Nanobody variants against a Micrococcales ferredoxin

Target, ferredoxin from Micrococcales: MAARTLGSTGTRPPAARLHIDWTRCDGRGLCTELLPRELTRDRWGYPLATKSASRSDVGIGESSLDAANDAVALCPKLALTLIPTGKTG
Starting nanobody, numbered sequentially along the chain: QVQLQESGGGLVQPGGSLRLSCAASGDISSIDNVGWYRQAPGHQRELVAVKASSGRTYYTESVKGRFTISRDNARKMVYLQMNSLKPEDTAVYYCNAQRRTYDYGILTPTEYWGQGTQVTVSS

The two are predicted to dock like this:
């Protein structure tokens, strides 16, 4: 755990973060169909990260970037934002 | 206001085909994305297919290769061709349309739904 795995400020693997605005999301679950490796749909229909500790910010690998961009564009409630790794804001 | 009306549902045998139609009327000039959802009793409404204004399409995994969404803007129609139907496809199918408008400088999403059409696949 200690020296082998870093939880420091240097985030390693994701190419981007998918941010979920819970004030807008209504549990439609479209994003979970587009990003089945990153998200599952809970029993109320809401996206649930499979590997992220944060409920609101989900790591997106490079191979899923296109699908993530589409999830942002297609979300019926405009509840999603995609933030490239290393970008503030 | 936009109104959507589905048709083409019915009873079919496993392996059969149906084509669902969705007629749009009213102020449809700003409809961006169209889609189909389905809901079986006791289940959440789930995405079946979505077609973006860009032309890109997405399908839930269980229908890929069997279902095809299409849009005819001149006729104001959205279609879902359903082939190789299975009992698991039994549900009420809903047409969906998404609009984006600016209200006071804020992008506001709006959706429209049809009343649904029943599809039943049984032997």
């Amino acid at each position: 755990m200690a020296a082998r795995t870093l939880g420091s400020t240097g985030t390693r693997p994701p190419a981007a973060r998918l941010h979920i605005d819970w004030t807008r999301c209504d549990g439609r679950g479209l994003c979970t169909e587009l990003l089945p490796r990153e998200l599952t749909r809970d029993r109320w229909g809401y996206p649930l990260a499979t590997k992220s500790a944060s409920r609101s910010d989900v790591g997106i690998g490079e191979s899923s970037l296109d699908a993530a961009n589409d999830a942002v564009a297609l979300c019926p409630k405009l509840a999603l934002t995609l933030i490239p790794t290393g970008k503030t804001g | 206001q936009v109104q959507l009306q589905e048709s083409g549902g019915g009873l079919v045998q496993p392996g059969g085909s149906l084509r669902l139609s969705c007629a749009a009327s009213g102020d449809i000039s700003s409809i961006d994305n169209v889609g189909w959802y389905r809901q079986a009793p006791g289940h959440q409404r789930e995405l079946v297919a979505v077609k973006a204004s860009s032309g890109r399409t997405y399908y839930t995994e269980s229908v890929k290769g069997r279902f095809t969404i299409s849009r005819d803007n001149a006729r104001k129609m959205v279609y879902l061709q359903m082939n190789s139907l299975k009992p698991e496809d039994t549900a009420v199918y809903y047409c969906n349309a998404q609009r984006r408008t600016y209200d006071y400088g804020i992008l506001t999403p709006t959706e429209y739904w049809g009343q649904g059409t029943q599809v039943t696949v049984s032997s």

The structures and binding effects described here are all computed estimates, and only experiments could confirm them.

The grip of the N33H/V50T/L107V/P109Q variant on the target is predicted to loosen greatly relative to the parent sequence, here the starting nanobody. N33 in CDR1 and V50 in CDR2 both pack on the target's L74. L107 and P109 in CDR3 lie against its L78, with P109 also touching K77. No reliable placement emerges for the variant, so its new contacts are unknown. Polarity may be one burden, since T50 and Q109 replace nonpolar side chains that face nonpolar target residues. These mutations are dropped, as are those of any variant that falls short of its parent.

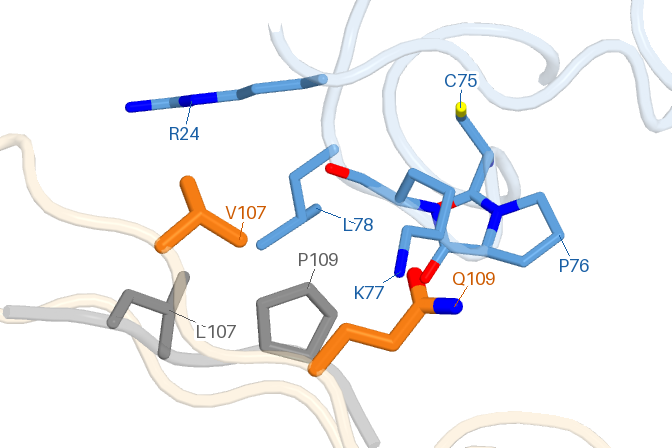
P109Q and L107V, modelled onto the earlier pose, with the old side chains gray, the new ones orange and target residues including K77 and L78 blue. Here and below, any dashes link polar atoms that lie close in one sampled model; a bond that most other predictions lack is treated as absent in the text.

The sequence containing Y58W/N96Y/R100K/L107P is predicted to bind the target far more loosely than the parent sequence. Y58 in CDR2 packs on the target's L34 and D70 and hydrogen-bonds to D70. In CDR3, R100 hydrogen-bonds to the backbone of A73 and C75 and packs on L78, which L107 also covers; N96 has no steady contact. The predicted complex is too uncertain to show what replaces these contacts. Tryptophan lacks tyrosine's hydroxyl, which may cost the bond to D70, but four mutations share the result.

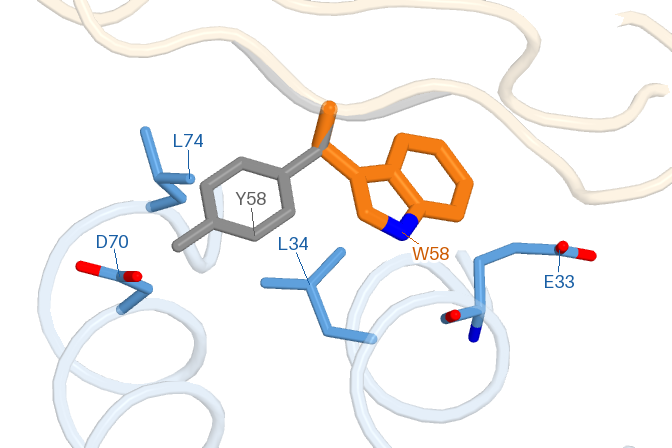
Y58W modelled onto the earlier pose, with the target's E33, L34, D70 and L74.

With R100G/L107G in place, the target is predicted to be engaged far worse than by the parent sequence. Both mutations fall in CDR3, where R100 bonds to the backbone of the target's A73 and C75 and joins L107 in packing on L78. Again no dependable pose is found. Glycine has no side chain to supply either the polar contacts or the nonpolar cover, a likely reason for the drop, though the two losses cannot be separated.

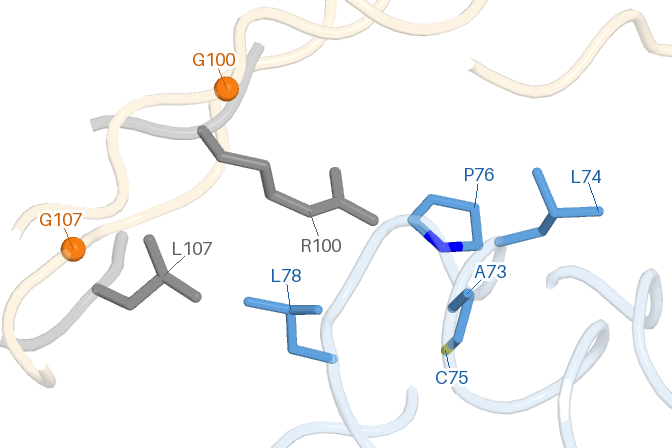
R100G and L107G modelled onto the earlier pose, with the target's A73, L74, C75, P76 and L78.

In the presence of N33A/Y58I, predicted binding to the target appears greatly enhanced over the parent sequence. A33 makes only marginal contact with the target's L74, where N33 packed firmly. I58 exchanges Y58's contacts with L34 and D70, including the hydrogen bond, for packing on L30 and L34. V50 also loses its packing on L74. The contacts therefore do not explain the gain, and neither mutation can claim it alone. Both are carried forward in the new parent sequence.

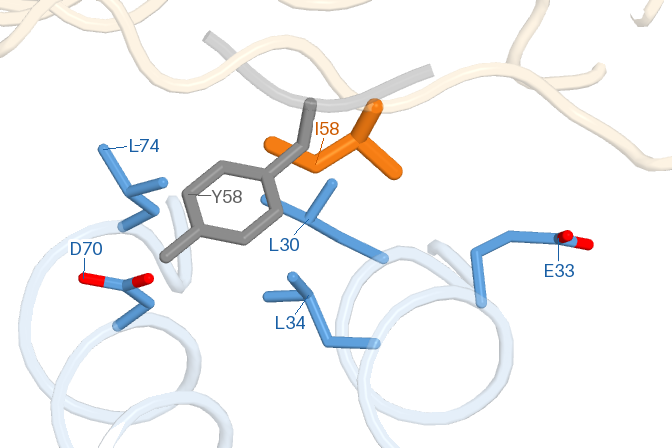
Y58I beside the target's L30, E33, L34, D70 and L74.

The grip of the Q98W/P109E variant on the target is predicted to loosen relative to the parent sequence. In CDR3, Q98 hydrogen-bonds to the backbone of the target's L74 and packs on P76. W98 packs on both residues but loses the hydrogen bond. E109 keeps P109's packing on L78 and adds salt bridges with R24 and K77. The lost polar contact at position 98 may outweigh these additions, although the pair does not isolate it.

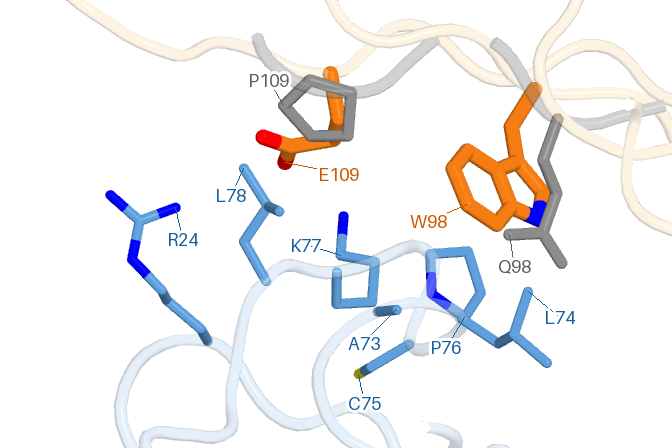
P109E and Q98W near target residues including R24, L74, P76, K77 and L78.

The sequence containing R100G/L107Y is predicted to bind the target far more loosely than the parent sequence. Y107 still packs on the target's L78, as L107 did. G100, however, has no steady contact, whereas R100 packed on L78 and hydrogen-bonded to the backbone of A73 and C75. Losing a side chain able to make those bonds is a plausible cause, with some contribution from Y107 still possible.

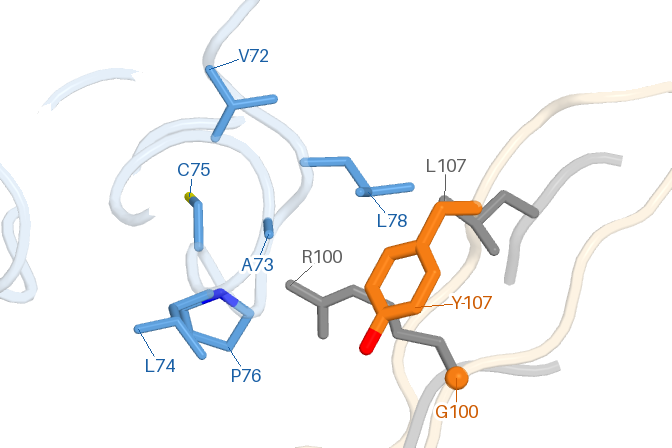
R100G and L107Y beside target residues including A73, C75 and L78.

With R56Y/E111Q in place, the target is predicted to be engaged far worse than by the parent sequence. R56 in CDR2 packs on the target's D70 and forms a salt bridge with it. E111 in CDR3 pairs with the oppositely charged R28 and packs on P76. The variant yields no trustworthy pose. Both replacements are neutral, so neither can restore a salt bridge, which probably contributes to the decline.

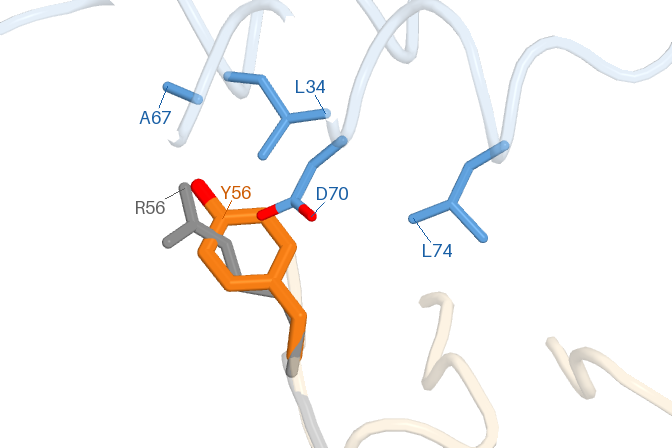
R56Y modelled onto the earlier pose, with the target's L34, A67, D70 and L74.

In the presence of D32L/R56Q/I58L/P109A, predicted binding to the target appears diminished relative to the parent sequence. L32 in CDR1 gains packing on the target's L74, and L58 adds E33 to the L30 and L34 contacts of I58. A109 retains packing on L78. Q56 still packs on and hydrogen-bonds to D70, but its neutral side chain cannot keep R56's salt bridge. That lost charge pairing may outweigh the extra nonpolar contact.

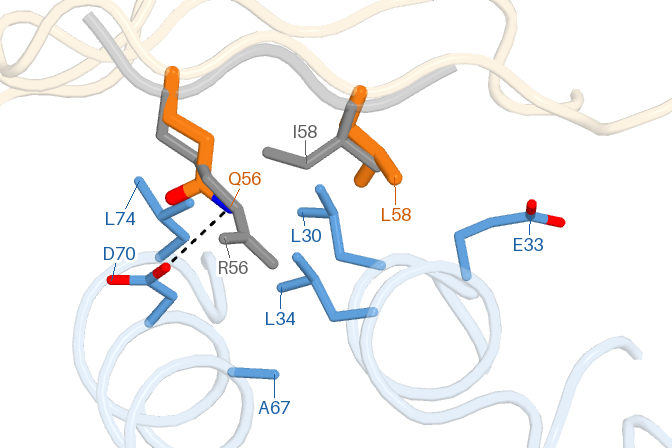
I58L and R56Q beside target residues including L30, E33, L34 and D70.

The grip of the V50L/I58L/R100I/L107I variant on the target is predicted to loosen greatly relative to the parent sequence. L50 packs on the target's L74 instead of L30, while L58 keeps L30 and L34 and adds E33. I107 preserves packing on L78. I100 also reaches L78 but loses R100's hydrogen bonds to the backbone of A73 and C75. A nonpolar side chain cannot replace those bonds, which may explain part of the fall.

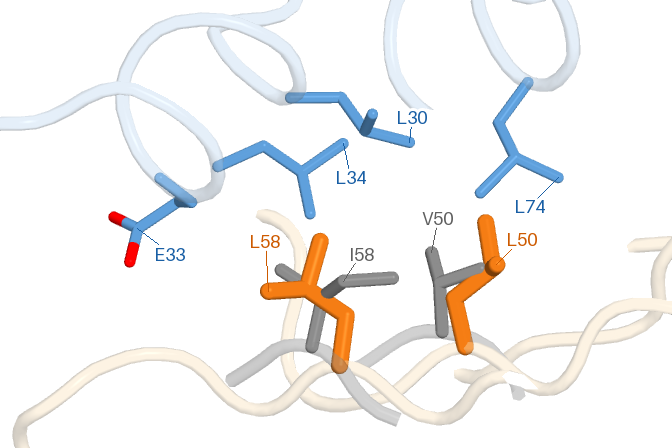
I58L and V50L near the target's L30, E33, L34 and L74.

The sequence containing A33G/I58Y/Y59H/P109L is predicted to bind the target more tightly than the parent sequence. The pose shifts. Y58 packs on the target's L34, A67 and D70 and hydrogen-bonds to D70, replacing I58's packing on L30 and L34. L109 adds P76 to the L78 contact made by P109. G33 still only grazes L74, and H59 loses a marginal contact with E33. Elsewhere, V50 regains L74, A52 packs on D70, and S54 hydrogen-bonds to D70. In exchange, R56 no longer packs on D70, Q98 no longer packs on P76, and R100 loses its bond to the C75 backbone. Tyrosine's combination of aromatic ring and hydroxyl may help at position 58, but the gain belongs to the set. All four mutations enter the new parent sequence.

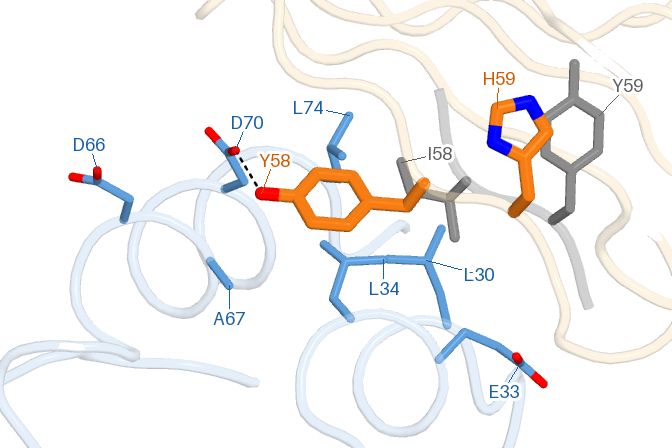
I58Y and Y59H beside target residues including E33, L34, A67 and D70.

With V50G/Y58F/R100F/L109I in place, the target is predicted to be engaged far worse than by the parent sequence. In this parent, V50 packs on the target's L74, and R100 hydrogen-bonds to the backbone of V72 and A73 while packing on A73. Y58 and L109 make the contacts just described. The new complex is not resolved with confidence. F100 cannot supply arginine's polar contacts, a likely handicap that remains entangled with the other three changes.

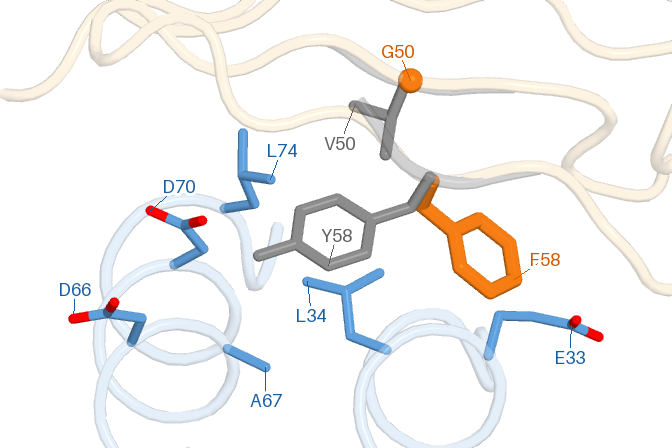
Y58F and V50G modelled onto the earlier pose, with target residues including L34, A67, D70 and L74.

In the presence of D32N/S54T/L109Y/E111D, predicted binding to the target appears diminished relative to the parent sequence. N32 gains a hydrogen bond to the backbone of the target's A73. T54 keeps S54's bond to D70. Y109 retains packing on P76 and L78 and adds packing on A73 and a hydrogen bond to its backbone. D111 keeps the salt bridge with R28 but loses E111's packing on P76. Aspartate's shorter side chain may account for that loss, though it hardly explains the whole result.

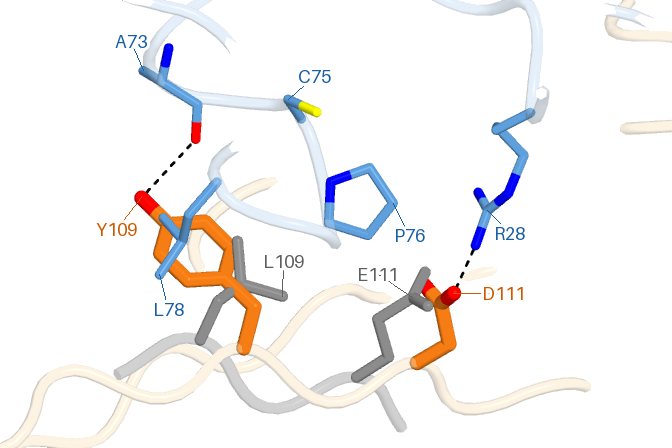
L109Y and E111D beside the target's R28, A73, C75, P76 and L78.

The grip of the Y58W/E111L variant on the target is predicted to loosen greatly relative to the parent sequence. Y58 spans the target's L34, A67 and D70, with a hydrogen bond to D70, and E111 pairs with R28 while packing on P76. The variant's own contacts cannot be assigned confidently. Leucine cannot form a salt bridge with R28, which may be part of the problem; the tryptophan's share is unknown.

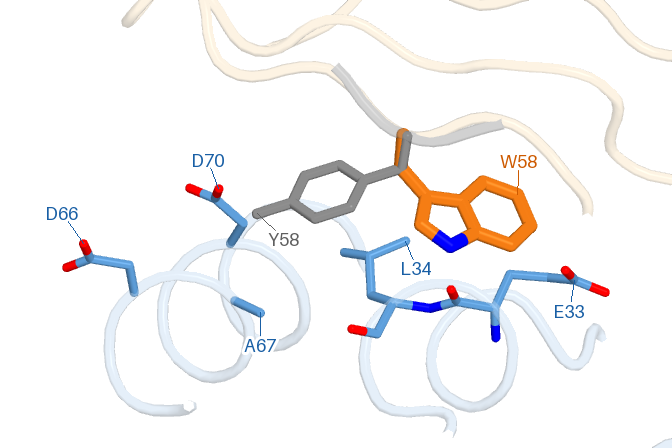
Y58W modelled onto the earlier pose, with the target's E33, L34, D66, A67 and D70.

The sequence containing T57L/R100F/T108G/L109V is predicted to bind the target far more loosely than the parent sequence. T57 in CDR2 has no steady contact, and T108 in CDR3 only brushes the target's L78. R100 and L109 have more at stake: the first bonds to the V72 and A73 backbone, the second packs on P76 and L78. No clear pose shows how the replacements sit. Phenylalanine's inability to replace arginine's hydrogen bonds is a reasonable partial explanation.

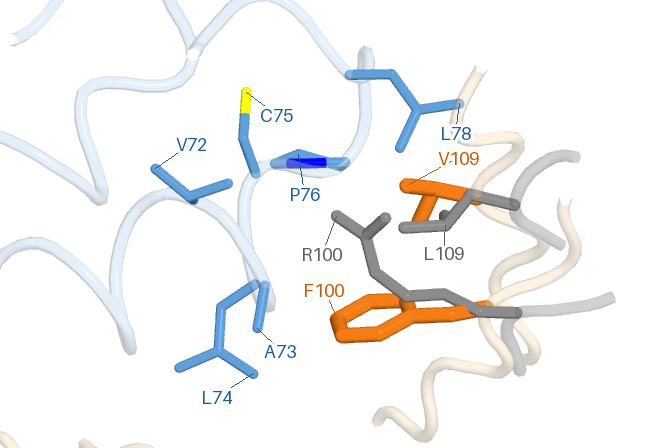
R100F and L109V modelled onto the earlier pose, with target residues including V72, A73, P76 and L78.

With S54N/Y58L/L107E/E111M in place, the target is predicted to be engaged far worse than by the parent sequence. S54 and Y58 both hydrogen-bond to the target's D70, L107 packs on L78, and E111 bridges to R28. The replacement contacts remain undefined. E107 would place a charge where the parent covers L78 with a nonpolar side chain, a likely penalty among several possible ones.

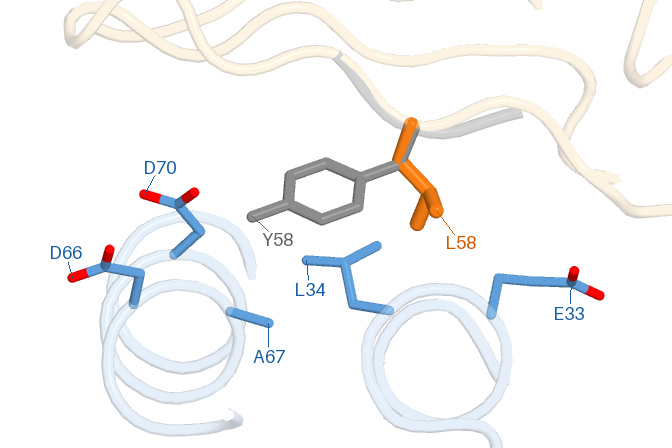
Y58L modelled onto the earlier pose, with the target's E33, L34, D66, A67 and D70.

In the presence of S54T/Y102R/T108E/E111D, predicted binding to the target appears diminished relative to the parent sequence. T54 preserves the hydrogen bond to the target's D70, and R102, like Y102, makes no steady contact. E108 loses T108's slight touch on L78. D111 holds the salt bridge with R28 but not the packing on P76, and V50 no longer packs on L74. Reduced nonpolar contact may contribute, without identifying a single responsible mutation.

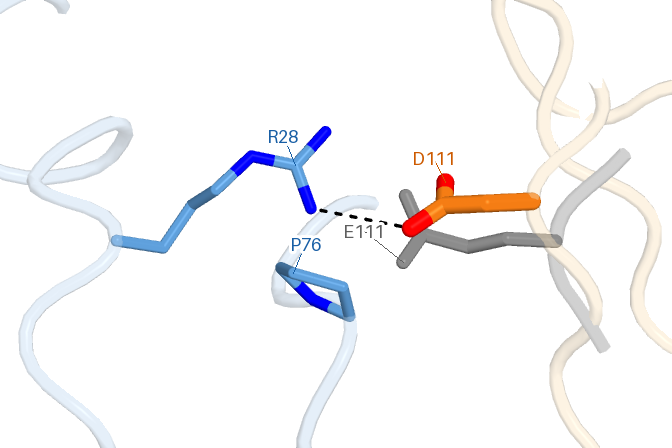
E111D beside the target's R28 and P76.

The grip of the S54N/R56K/Y58H/L109M variant on the target is predicted to loosen greatly relative to the parent sequence. M109 keeps L109's packing on P76 and L78, but the CDR2 contacts thin out. N54 loses the bond to D70; K56 keeps a salt bridge with D70 but loses R56's bridge to and packing on D66; H58 touches only L34. Y37's hydrogen bond to R28 and A52's packing on D70 and L74 also disappear. This broad loss of contact plausibly underlies the decline.

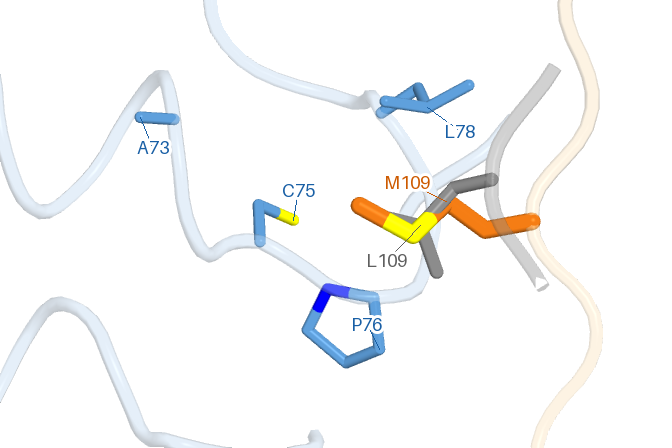
L109M beside the target's A73, C75, P76 and L78.

The sequence containing Y58L/L107I is predicted to bind the target far more loosely than the parent sequence. I107 still packs on the target's L78. L58 packs on E33 and L34 but gives up A67 and D70, including the hydrogen bond. R56 also loses its salt bridge with D66, and T60 its hydrogen bond to E33. Leucine has no polar group to replace tyrosine's hydroxyl, so position 58 is the likelier source, though I107 is not cleared.

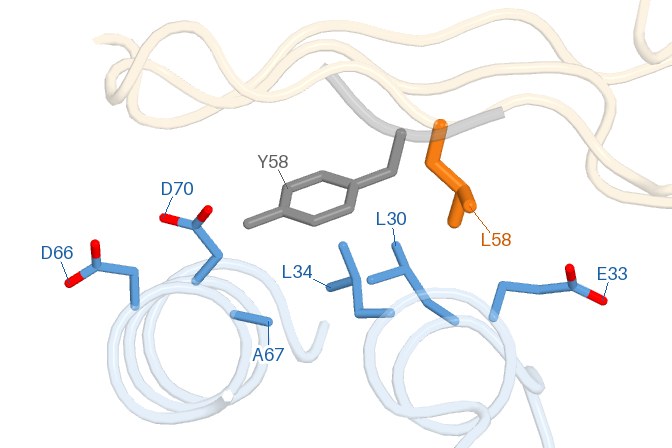
Y58L beside target residues including E33, L34, D66, A67 and D70.

With G33V/A52I/Y58S/R100K in place, the target is predicted to be engaged far worse than by the parent sequence. V33 packs on the target's L74, and I52 keeps A52's contacts with D70 and L74. S58 hydrogen-bonds to E33 and its backbone but abandons L34, A67 and D70. K100 packs on L74 without R100's bonds to the V72 and A73 backbone. V50 moves from L74 to L30, R56 gains packing on L34 and A67, and the bonds from Y37 to R28 and S54 to D70 are lost. Serine's small side chain may provide too little cover at position 58, but all four changes share the outcome.

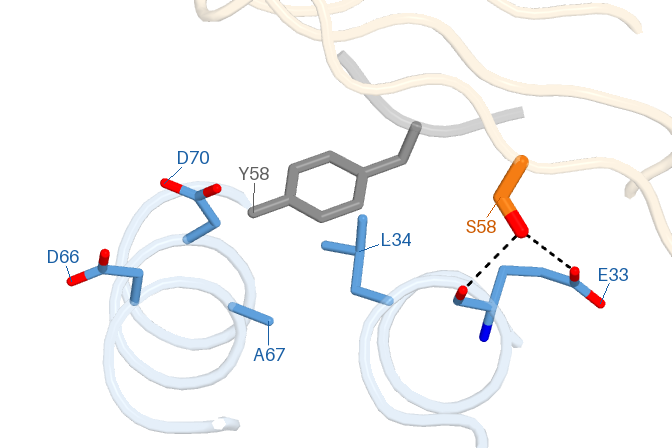
Y58S beside the target's E33, L34, D66, A67 and D70.

The best design overall is the parent sequence used in that last comparison, predicted to bind far better than the starting nanobody. It differs from the start by N33G/Y59H/P109L, with tyrosine restored at position 58.

Final design: QVQLQESGGGLVQPGGSLRLSCAASGDISSIDGVGWYRQAPGHQRELVAVKASSGRTYHTESVKGRFTISRDNARKMVYLQMNSLKPEDTAVYYCNAQRRTYDYGILTLTEYWGQGTQVTVSS

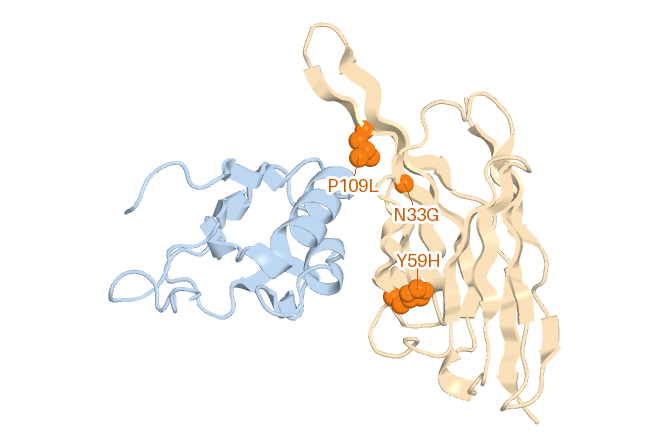
The whole final complex, with the target pale blue, the binder pale orange and side chains that differ from the start shown as orange spheres.

For this target, the predictions favor a binder that combines nonpolar cover with well-placed charge. R100 should stay arginine to reach the backbone of V72 and A73; lysine, glycine, phenylalanine and isoleucine all appear in weaker variants. R56 suits the acidic D66 and D70, and E111 suits the basic R28. Neutral replacements accompany declines at both positions, and even the charge-preserving R56K and E111D bring no gain.

Y58 is favored in the final setting, where its ring and hydroxyl serve L34, A67 and D70. The earlier success with I58 shows that this preference depends on context. L107 and L109 cover L78, with L109 also reaching P76. Other nonpolar residues there do not improve the prediction, even when packing survives. V50 is worth keeping against L74, S54 for its bond to D70, and Q98 for its bond to the L74 backbone.

At position 33, alanine and then glycine enter with improved sets, while histidine and valine accompany losses, suggesting that a small residue is safer. Avoid giving up the polar contacts of R100 or the charges at R56 and E111 for extra nonpolar surface. Most of these lessons come from combined mutations, so they are best treated as preferences to test one position at a time.